Researcher: This site mixes exposed hydrophobic side chains with charged groups and open backbone, so a binder must cover greasy patches without stranding polar atoms. The target is a bacterial ABM domain-containing protein: MAATYLNNVRVRCKEGCEDKFIAETKQWVNPEGMLDAYWAKTGERSYCFVGLWESEEKLVAARPVMIEHLNRVREFFEELSPDLGVTDPVSGSVVTHKA

The binder is a nanobody, numbered sequentially along its chain like the target, and starts as: QVQLVESGGGLVQAGDSLRLSCAASGRTASNYDMAWFRQAPGKEREFVAAILWGDDSTYYADSVRGRFTISKDNAKNTVNLRMNSLKSEDTAIYYCAASVLDFKKPRANERSVNYWGQGTQVTVSS

Backbone model:
């Protein structure tokens, strides 16, 4: 099934917290409607989450679980900037998909 | 799909009050982080107020704190902005905004907004 919706969260780990953060991400279990989940290293102590979803409605229903997981790792993150805070989330409908 | 339609704008005198309403359709507004933004002539669009999904926590821009109140009406599926003690500086197009993602920040981030209303004009004459 191709994803119709995705979300992305950018974060930066505190010094010395990367191994603990990565270990926690391995405990993740996809909630209903999440097709794939990725954490990628995008720079020094910088990471990007991408979740691929069946639909927006599935993501909305899963938000309590997503927040719970975020809270488990939030202590490992530092402030991105005064304007952004600790996390920089976005989401949106898939407009182009190539397999 | 969420469609957002603002109403309640108009021409008023300084010191007056107005109540803006944002009607949501296609989805329940209480399932989103909801916000109001505004854009004055010649200025960038700026955050005004937000009410968050879940616990209904509210946040306000410093320029409106104490004068404006954001609230939800779940029965009408609307988000409202009560604006008291209006000033000429409040003159702007006011936009309703909804985000799927959590606005658990001191203020809403325009880049995270998934759905925008068309806007309603508020003009405050001195």

Modeller: The structures and binding outcomes here are computational estimates, and none has been measured. Mutated residues are always the binder's, and the partners they touch are the target's. Each step is compared with the best design so far, and its mutations carry forward only if it comes out ahead.

Researcher: What about isoleucine in place of Tyr32 and serine in place of Leu101? Tyr32, in CDR1, hydrogen-bonds to Glu56, while Leu101, in CDR3, rests on the strand residues Pro89, Val90 and Ser91.

Modeller: The predicted effect is neutral. Ile32 loses its bond, but the binder's Gln1 and Thr28 take up Glu56. Ser101 hydrogen-bonds to Ser91 and Arg63, so gains may offset losses.

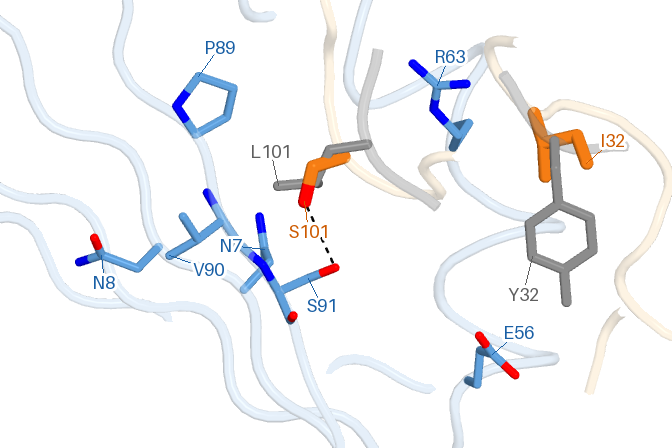
Serine in place of Leu101 and isoleucine in place of Tyr32 near Glu56, Arg63 and Ser91, with old side chains gray, new ones orange and target residues blue. The close-ups each come from a single predicted structure, whose polar contacts are dashed; some don't hold up in repeat predictions, and the text doesn't count them.

Researcher: And tyrosine in place of Lys104 with leucine in place of Asn109, both in CDR3? Lys104 only grazes Ile67, and Asn109 brushes Leu84 and Asp88.

Modeller: In silico, that matches the starting design. Tyr104 lies against Leu70 and Arg74, hydrogen-bonding to the latter, while Leu109 finds no lasting partner. The added contacts bring no net gain.

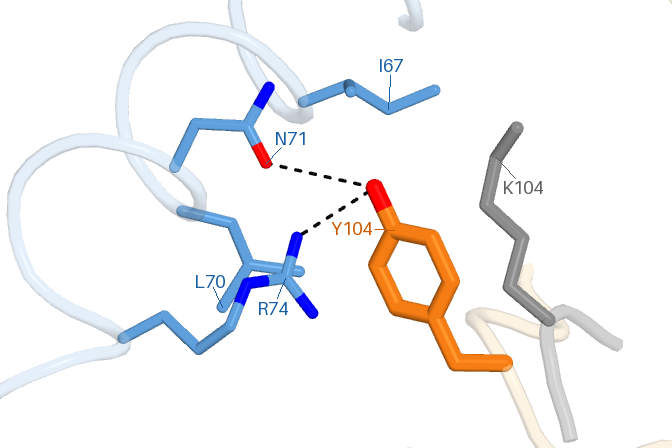
Tyrosine in place of Lys104, near Leu70 and Arg74.

Researcher: Take leucine in place of Asp102 and phenylalanine in place of Lys104. Both old CDR3 residues skim Ile67, and Asp102 also Pro89.

Modeller: This is computed to be favorable and becomes the best design so far. Neither new residue holds a steady contact, so contacts don't explain it. Removing two charges beside a hydrophobic patch may make it easier to bury.

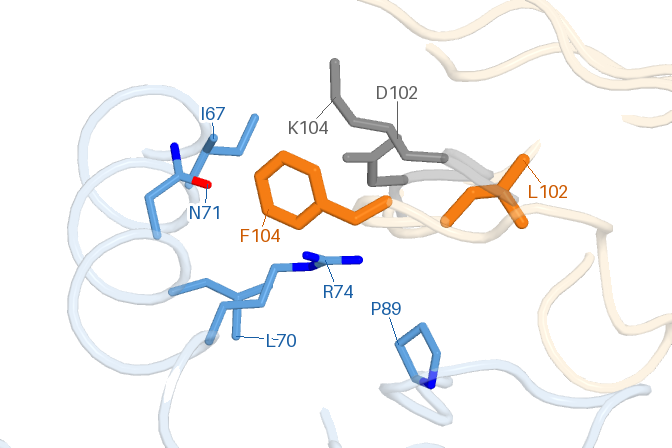
Leucine in place of Asp102 and phenylalanine in place of Lys104, near Ile67, Leu70 and Pro89.

Researcher: What of phenylalanine in place of Leu102, which has no steady partner, and tyrosine in place of Ser112, which hydrogen-bonds to Pro89's backbone?

Modeller: The pair underperforms in silico. Tyr112 reaches Asp88 and Pro89, but Phe102 stays unengaged, and other CDR3 residues lose contacts with Arg63, Leu70 and Asp83. The added bulk may displace the loop.

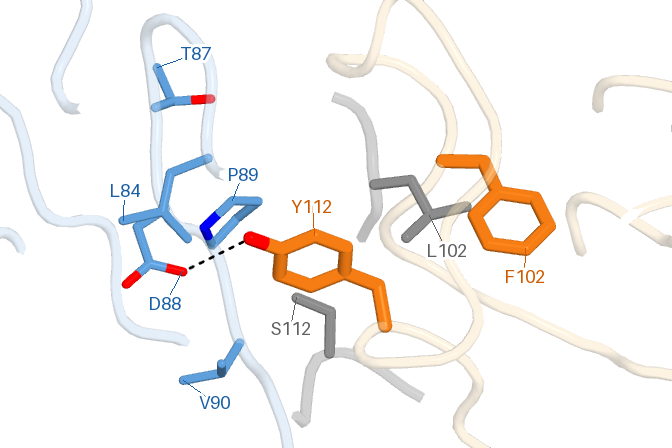
Tyrosine in place of Ser112 and phenylalanine in place of Leu102, near Asp88 and Pro89.

Researcher: Consider tryptophan in place of Arg111 and valine in place of Ser112. Arg111 forms a salt bridge with Asp88, though near the like-charged Arg10, and Ser112 has its bond to Pro89.

Modeller: The predicted effect is strongly negative, and no reliable binding arrangement emerges. Losing two polar anchors together is a plausible cause.

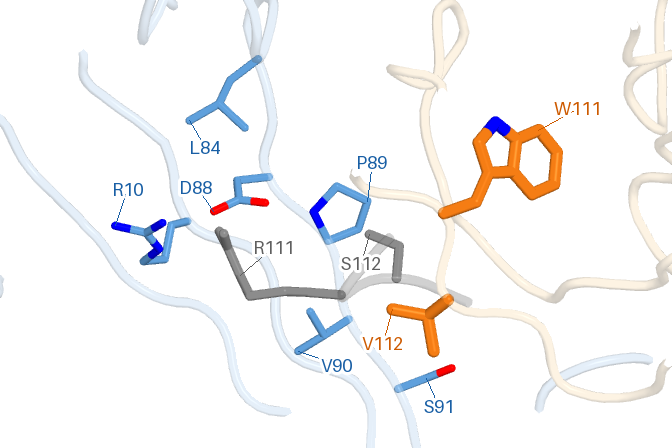
Valine in place of Ser112 and tryptophan in place of Arg111, with Arg10, Asp88 and Pro89.

Researcher: Now leucine in place of Asn31, asparagine in place of both Val100 and Phe103, and lysine in place of Arg107. Asn31 touches Val60. Val100 contacts Glu56, Leu59 and Val60, its backbone bonding to Arg63. Phe103 covers Leu70 and Pro89, and Arg107 pairs with Asp83.

Modeller: This outperforms by a wide margin in silico, giving a new best design so far. Asn100 keeps Leu59 and Arg63 and adds hydrogen bonds to Tyr5, Glu56 and Ser91. An amide both donates and accepts, which probably suits that polar cluster. Leu31 covers Val60 and Ala61, Lys107 bonds to the backbone of Leu84 and Thr87, and Asn103 makes little contact. The binder's Leu102 now reaches Val9. No one mutation can take the credit.

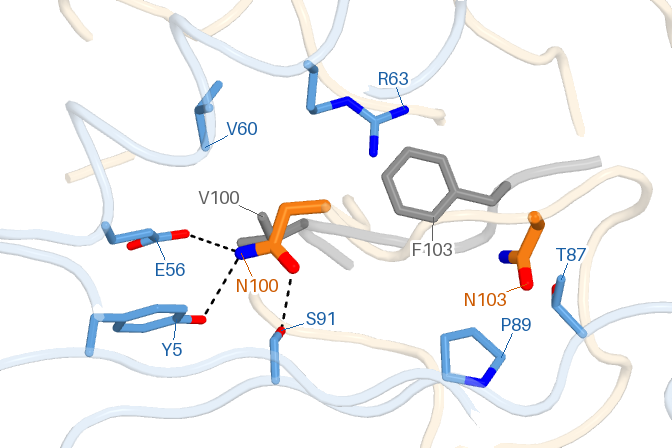
Asparagine in place of Val100 and Phe103, with Tyr5, Glu56, Pro89 and Ser91.

Researcher: Next come valine in place of Asn100, alanine in place of Leu101, isoleucine in place of Leu102 and tyrosine in place of Arg111. Asn100 has its polar network, Leu101 lies along Pro89 to Ser91, Leu102 touches Val9, Met66 and Thr87, and Arg111 is now free.

Modeller: Together they are computed to be highly unfavorable. Val100 cannot make side-chain hydrogen bonds, Ala101 keeps only Pro89 on the strand, Ile102 shifts toward Ile67, and Tyr111 hardly reaches Val90. Both polar and nonpolar fit seem to suffer.

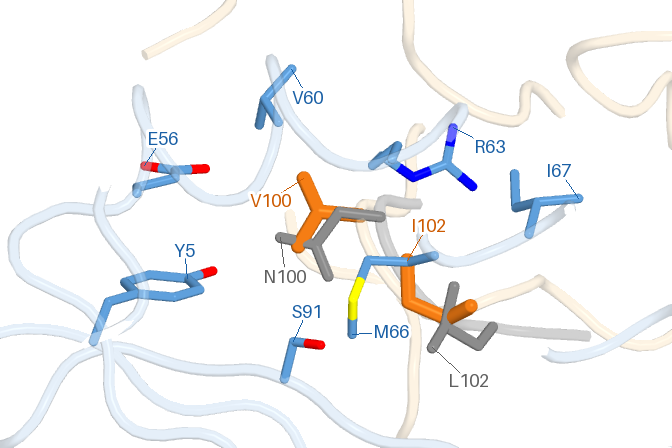
Isoleucine in place of Leu102 and valine in place of Asn100, near Tyr5, Met66 and Ile67.

Researcher: How about aspartate in place of Asn100, the partner of Tyr5, Glu56 and Ser91, and histidine in place of the unengaged Arg111?

Modeller: The predicted effect is sharply negative. His111 stays unengaged. Asp100 retains Tyr5 and Ser91 but puts a negative charge beside Glu56, probably turning a hydrogen bond into repulsion despite the nearly identical shape.

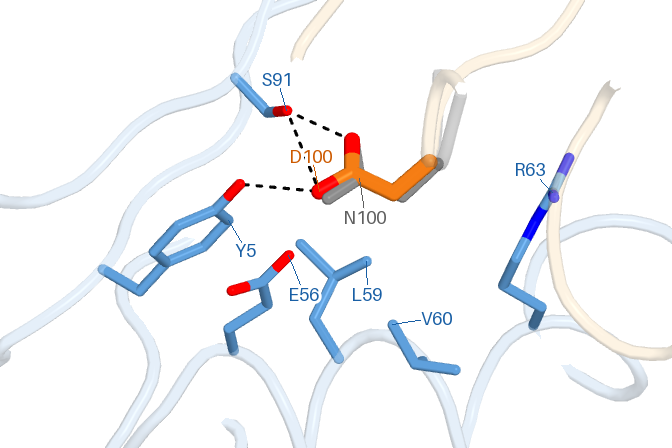
Aspartate in place of Asn100, among Tyr5, Glu56 and Ser91.

Researcher: In CDR1, what about aspartate in place of Leu31, which covers Val60 and Ala61, and phenylalanine in place of Asp33, which forms a salt bridge with Arg63?

Modeller: That underperforms severely in silico. Phe33 scarcely meets Arg63, and Asp31 loses Ala61. Arg63 is left without its countercharge while a carboxylate sits against Val60, and either could be costly.

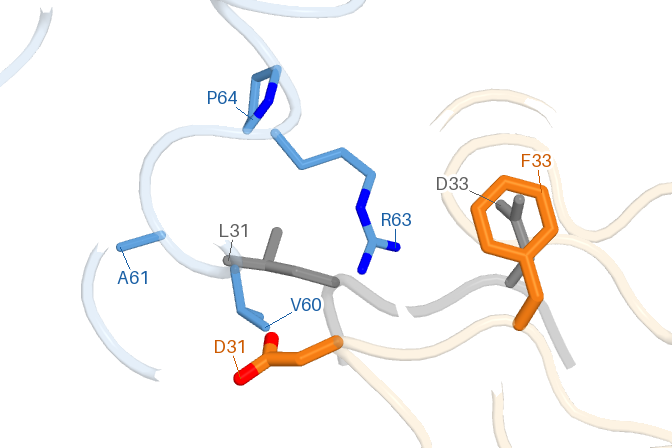
Aspartate in place of Leu31 and phenylalanine in place of Asp33, near Val60, Ala61 and Arg63.

Researcher: And serine in place of both Thr28 and Asn100? Thr28 leans on Val60, and Asn100 links Tyr5, Glu56 and Ser91.

Modeller: These are computed to be very unfavorable. Ser28, lacking the methyl group, only skims Val60, and Ser100 keeps just the backbone bond to Arg63. Serine is polar but apparently too short to span the cluster.

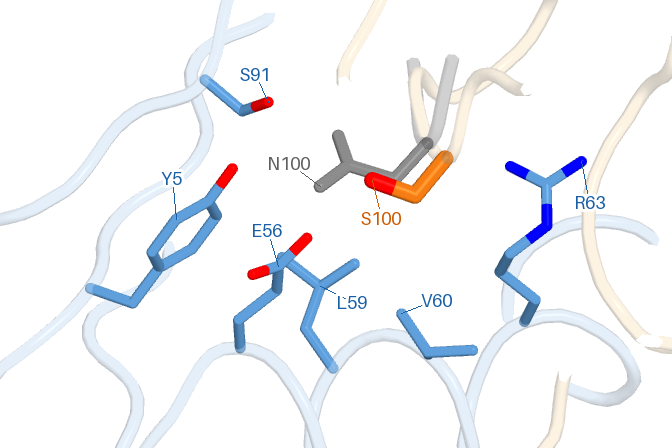
Serine in place of Asn100, with Tyr5, Glu56, Arg63 and Ser91.

Researcher: Suppose we have leucine in place of Arg27, the salt-bridge partner of Glu57, and lysine in place of Leu101, on Pro89 to Ser91.

Modeller: A large negative effect is predicted. Lys101 preserves leucine's contacts, but Leu27 leaves the target, and neighboring CDR1 contacts with Val60 and Arg63 go. The missing salt bridge may be responsible, though burying lysine's charge could contribute.

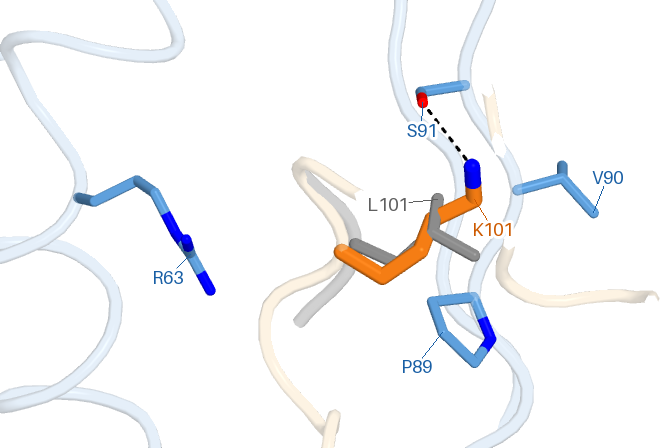
Lysine in place of Leu101, beside Pro89, Val90 and Ser91.

Researcher: What about valine in place of Tyr32, arginine in place of both Asn100 and Tyr115, and leucine in place of Phe104? Both tyrosines and Asn100 hydrogen-bond to Glu56, and Phe104 now lies against Leu70, Arg74, Val86 and Thr87.

Modeller: The set underperforms heavily in silico, with no dependable placement on the target. Changing three Glu56 partners at once may be too disruptive, but there are no trustworthy contacts to confirm it.

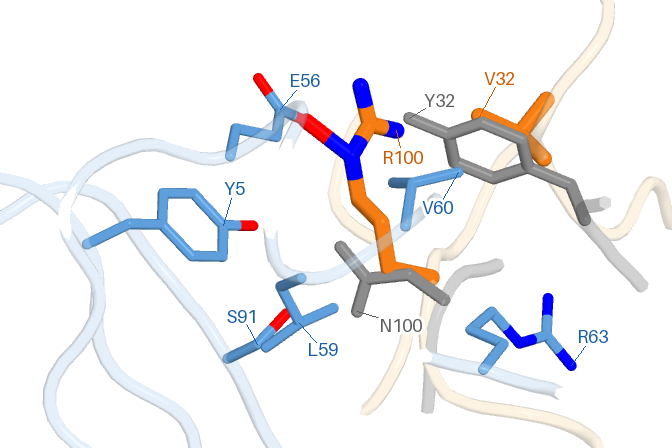
Arginine in place of Asn100 and valine in place of Tyr32, with Tyr5, Glu56 and Val60.

Researcher: And arginine in place of both Leu31, on Val60 and Ala61, and Tyr115, bonded to Glu56?

Modeller: The predicted effect is about nil, so the best design so far stands. Arg115 forms a salt bridge with Glu56, and Arg31 lies along Ala61 and Pro64, bonding to Ala61's backbone. The binder's Phe104 loses most of its packing. These look like even trades.

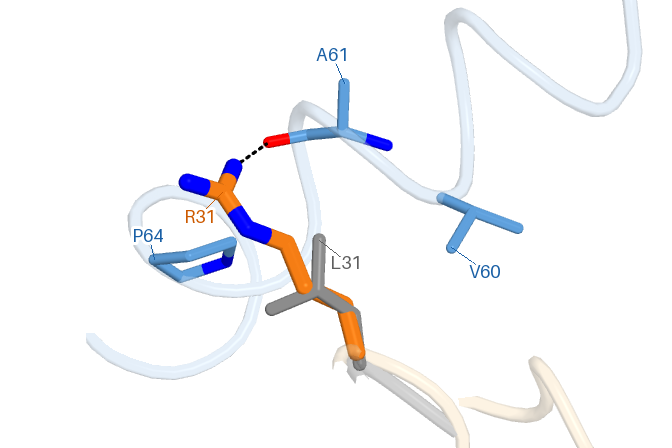
Arginine in place of Leu31, near Val60, Ala61 and Pro64.

Researcher: Consider valine in place of Asn100, aspartate in place of Leu102, lysine in place of Phe104 and arginine in place of Lys107, all starting residues. The current ones hold the polar cluster, Val9 and Met66, Leu70 and Arg74, and the Leu84 loop, respectively.

Modeller: The reversion is computed to be markedly unfavorable. Val100 touches only Arg63, Asp102 bonds to Arg74 through its backbone, and Lys104 and Arg107 hardly engage. The predicted gains evidently depend on this group of CDR3 positions.

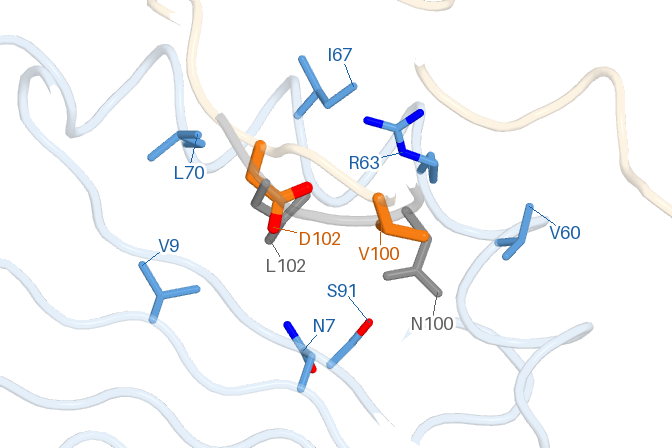
Aspartate in place of Leu102 and valine in place of Asn100, with Val9, Arg63 and Leu70.

Researcher: What of proline in place of Asn100, at the polar cluster, and asparagine in place of Leu101, on the adjoining strand?

Modeller: It underperforms in silico. Pro100 keeps only the backbone bond to Arg63. Asn101 still touches Pro89 and Val90 and hydrogen-bonds to Ser91, but an amide one position along apparently cannot replace the lost network.

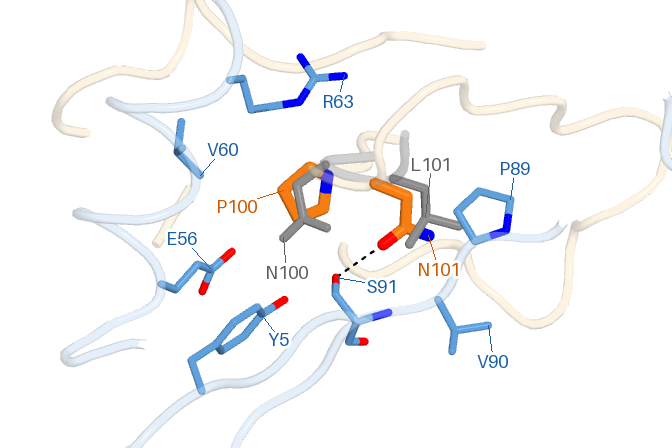
Proline in place of Asn100 and asparagine in place of Leu101, near Arg63, Pro89 and Ser91.

Researcher: Take serine in place of Leu31, valine in place of Asn100, tyrosine in place of Phe104 and arginine in place of Lys107. The old residues contact Val60, the polar cluster, Leu70 and the Leu84 loop, in that order.

Modeller: The predicted effect is strongly negative, and the binder shifts position. Ser31 loses its packing, Val100 rests on Glu56 without bonding to it, and Tyr104 disengages. Arg107 regains Asp83, which seems too little compensation.

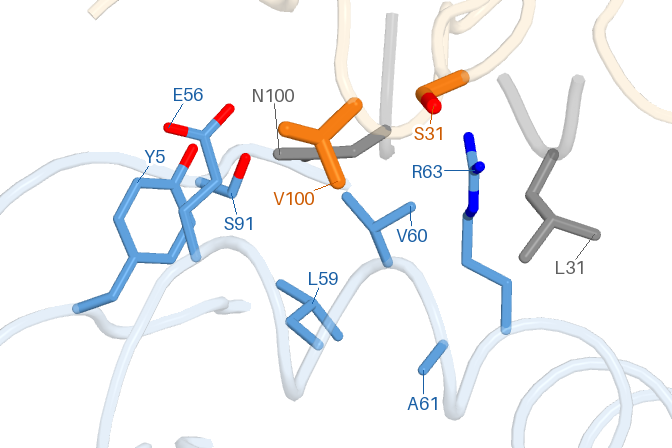
Valine in place of Asn100 and serine in place of Leu31, near Glu56, Val60 and Ala61.

Researcher: How about asparagine in place of Arg27, paired with Glu57, and lysine in place of Asn100, bonded to Tyr5, Glu56 and Ser91?

Modeller: This is computed to be deeply unfavorable, and no credible docked arrangement appears. The Glu57 salt bridge is impossible, and lysine, though opposite in charge to Glu56, may fit the cluster poorly.

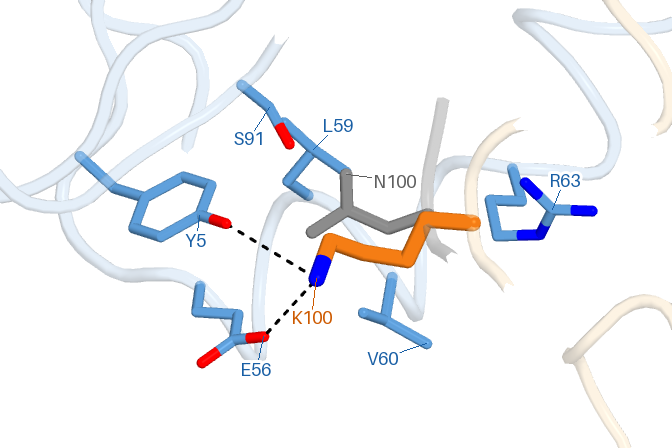
Lysine in place of Asn100, with Tyr5, Glu56 and Ser91.

Researcher: And serine in place of Leu31, valine in place of Asn100, methionine in place of Leu102 and arginine in place of Lys107? Those currently touch Val60, the polar cluster, Val9 and Met66, and the Leu84 loop.

Modeller: They underperform substantially in silico. Ser31 keeps only its backbone bond, Val100 packs without hydrogen bonds, Met102 trades Val9 for Arg63, and Arg107 merely brushes Pro82 and Asp83. The losses probably add up.

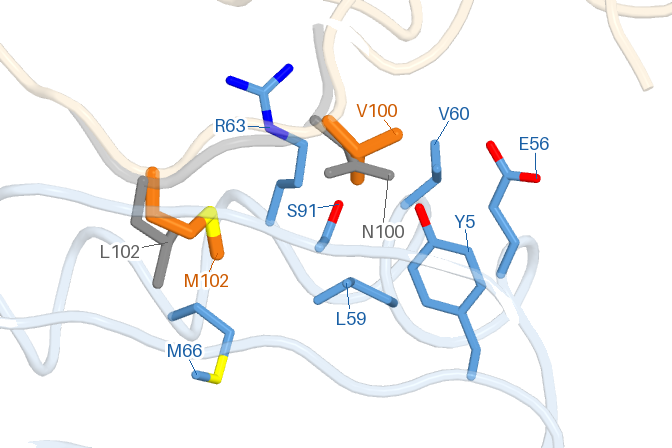
Methionine in place of Leu102 and valine in place of Asn100, near Glu56, Arg63 and Met66.

Researcher: Which design comes out best overall?

Modeller: The one carrying Leu31, Asn100, Leu102, Asn103, Phe104 and Lys107. It far outperforms the start in silico, with a confidently predicted interface: QVQLVESGGGLVQAGDSLRLSCAASGRTASLYDMAWFRQAPGKEREFVAAILWGDDSTYYADSVRGRFTISKDNAKNTVNLRMNSLKSEDTAIYYCAASNLLNFKPKANERSVNYWGQGTQVTVSS

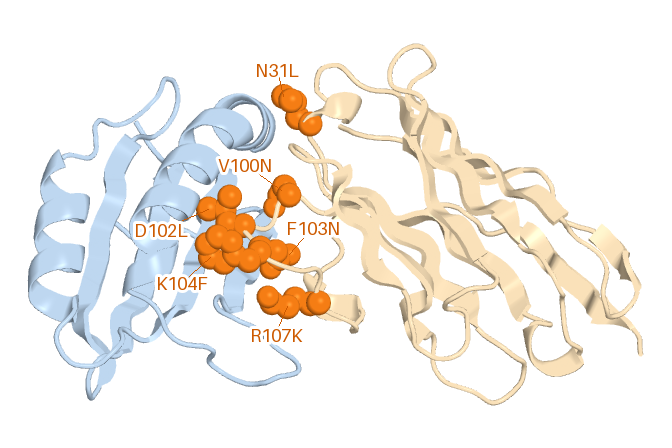
The whole final complex, with the target pale blue, the binder pale orange and side chains differing from the start as orange spheres.

Researcher: So what does this target want from a binder?

Modeller: The predictions favor a neutral amide at binder position 100, bridging the target's Tyr5, Glu56 and Ser91. Every step replacing it does worse, although each includes other mutations. They favor hydrophobic residues at 102 and 104, facing Val9, Met66 and Leu70, and lysine at 107 for the backbone of Leu84 and Thr87. In CDR1, they favor Arg27 against Glu57, Asp33 against Arg63, and a side chain at 31 long enough to cover Ala61. Positions 101 and 115 appear more tolerant. They disfavor charged, nonpolar or very short residues at 100, charges at 102 and 104, and giving up the CDR1 salt bridges.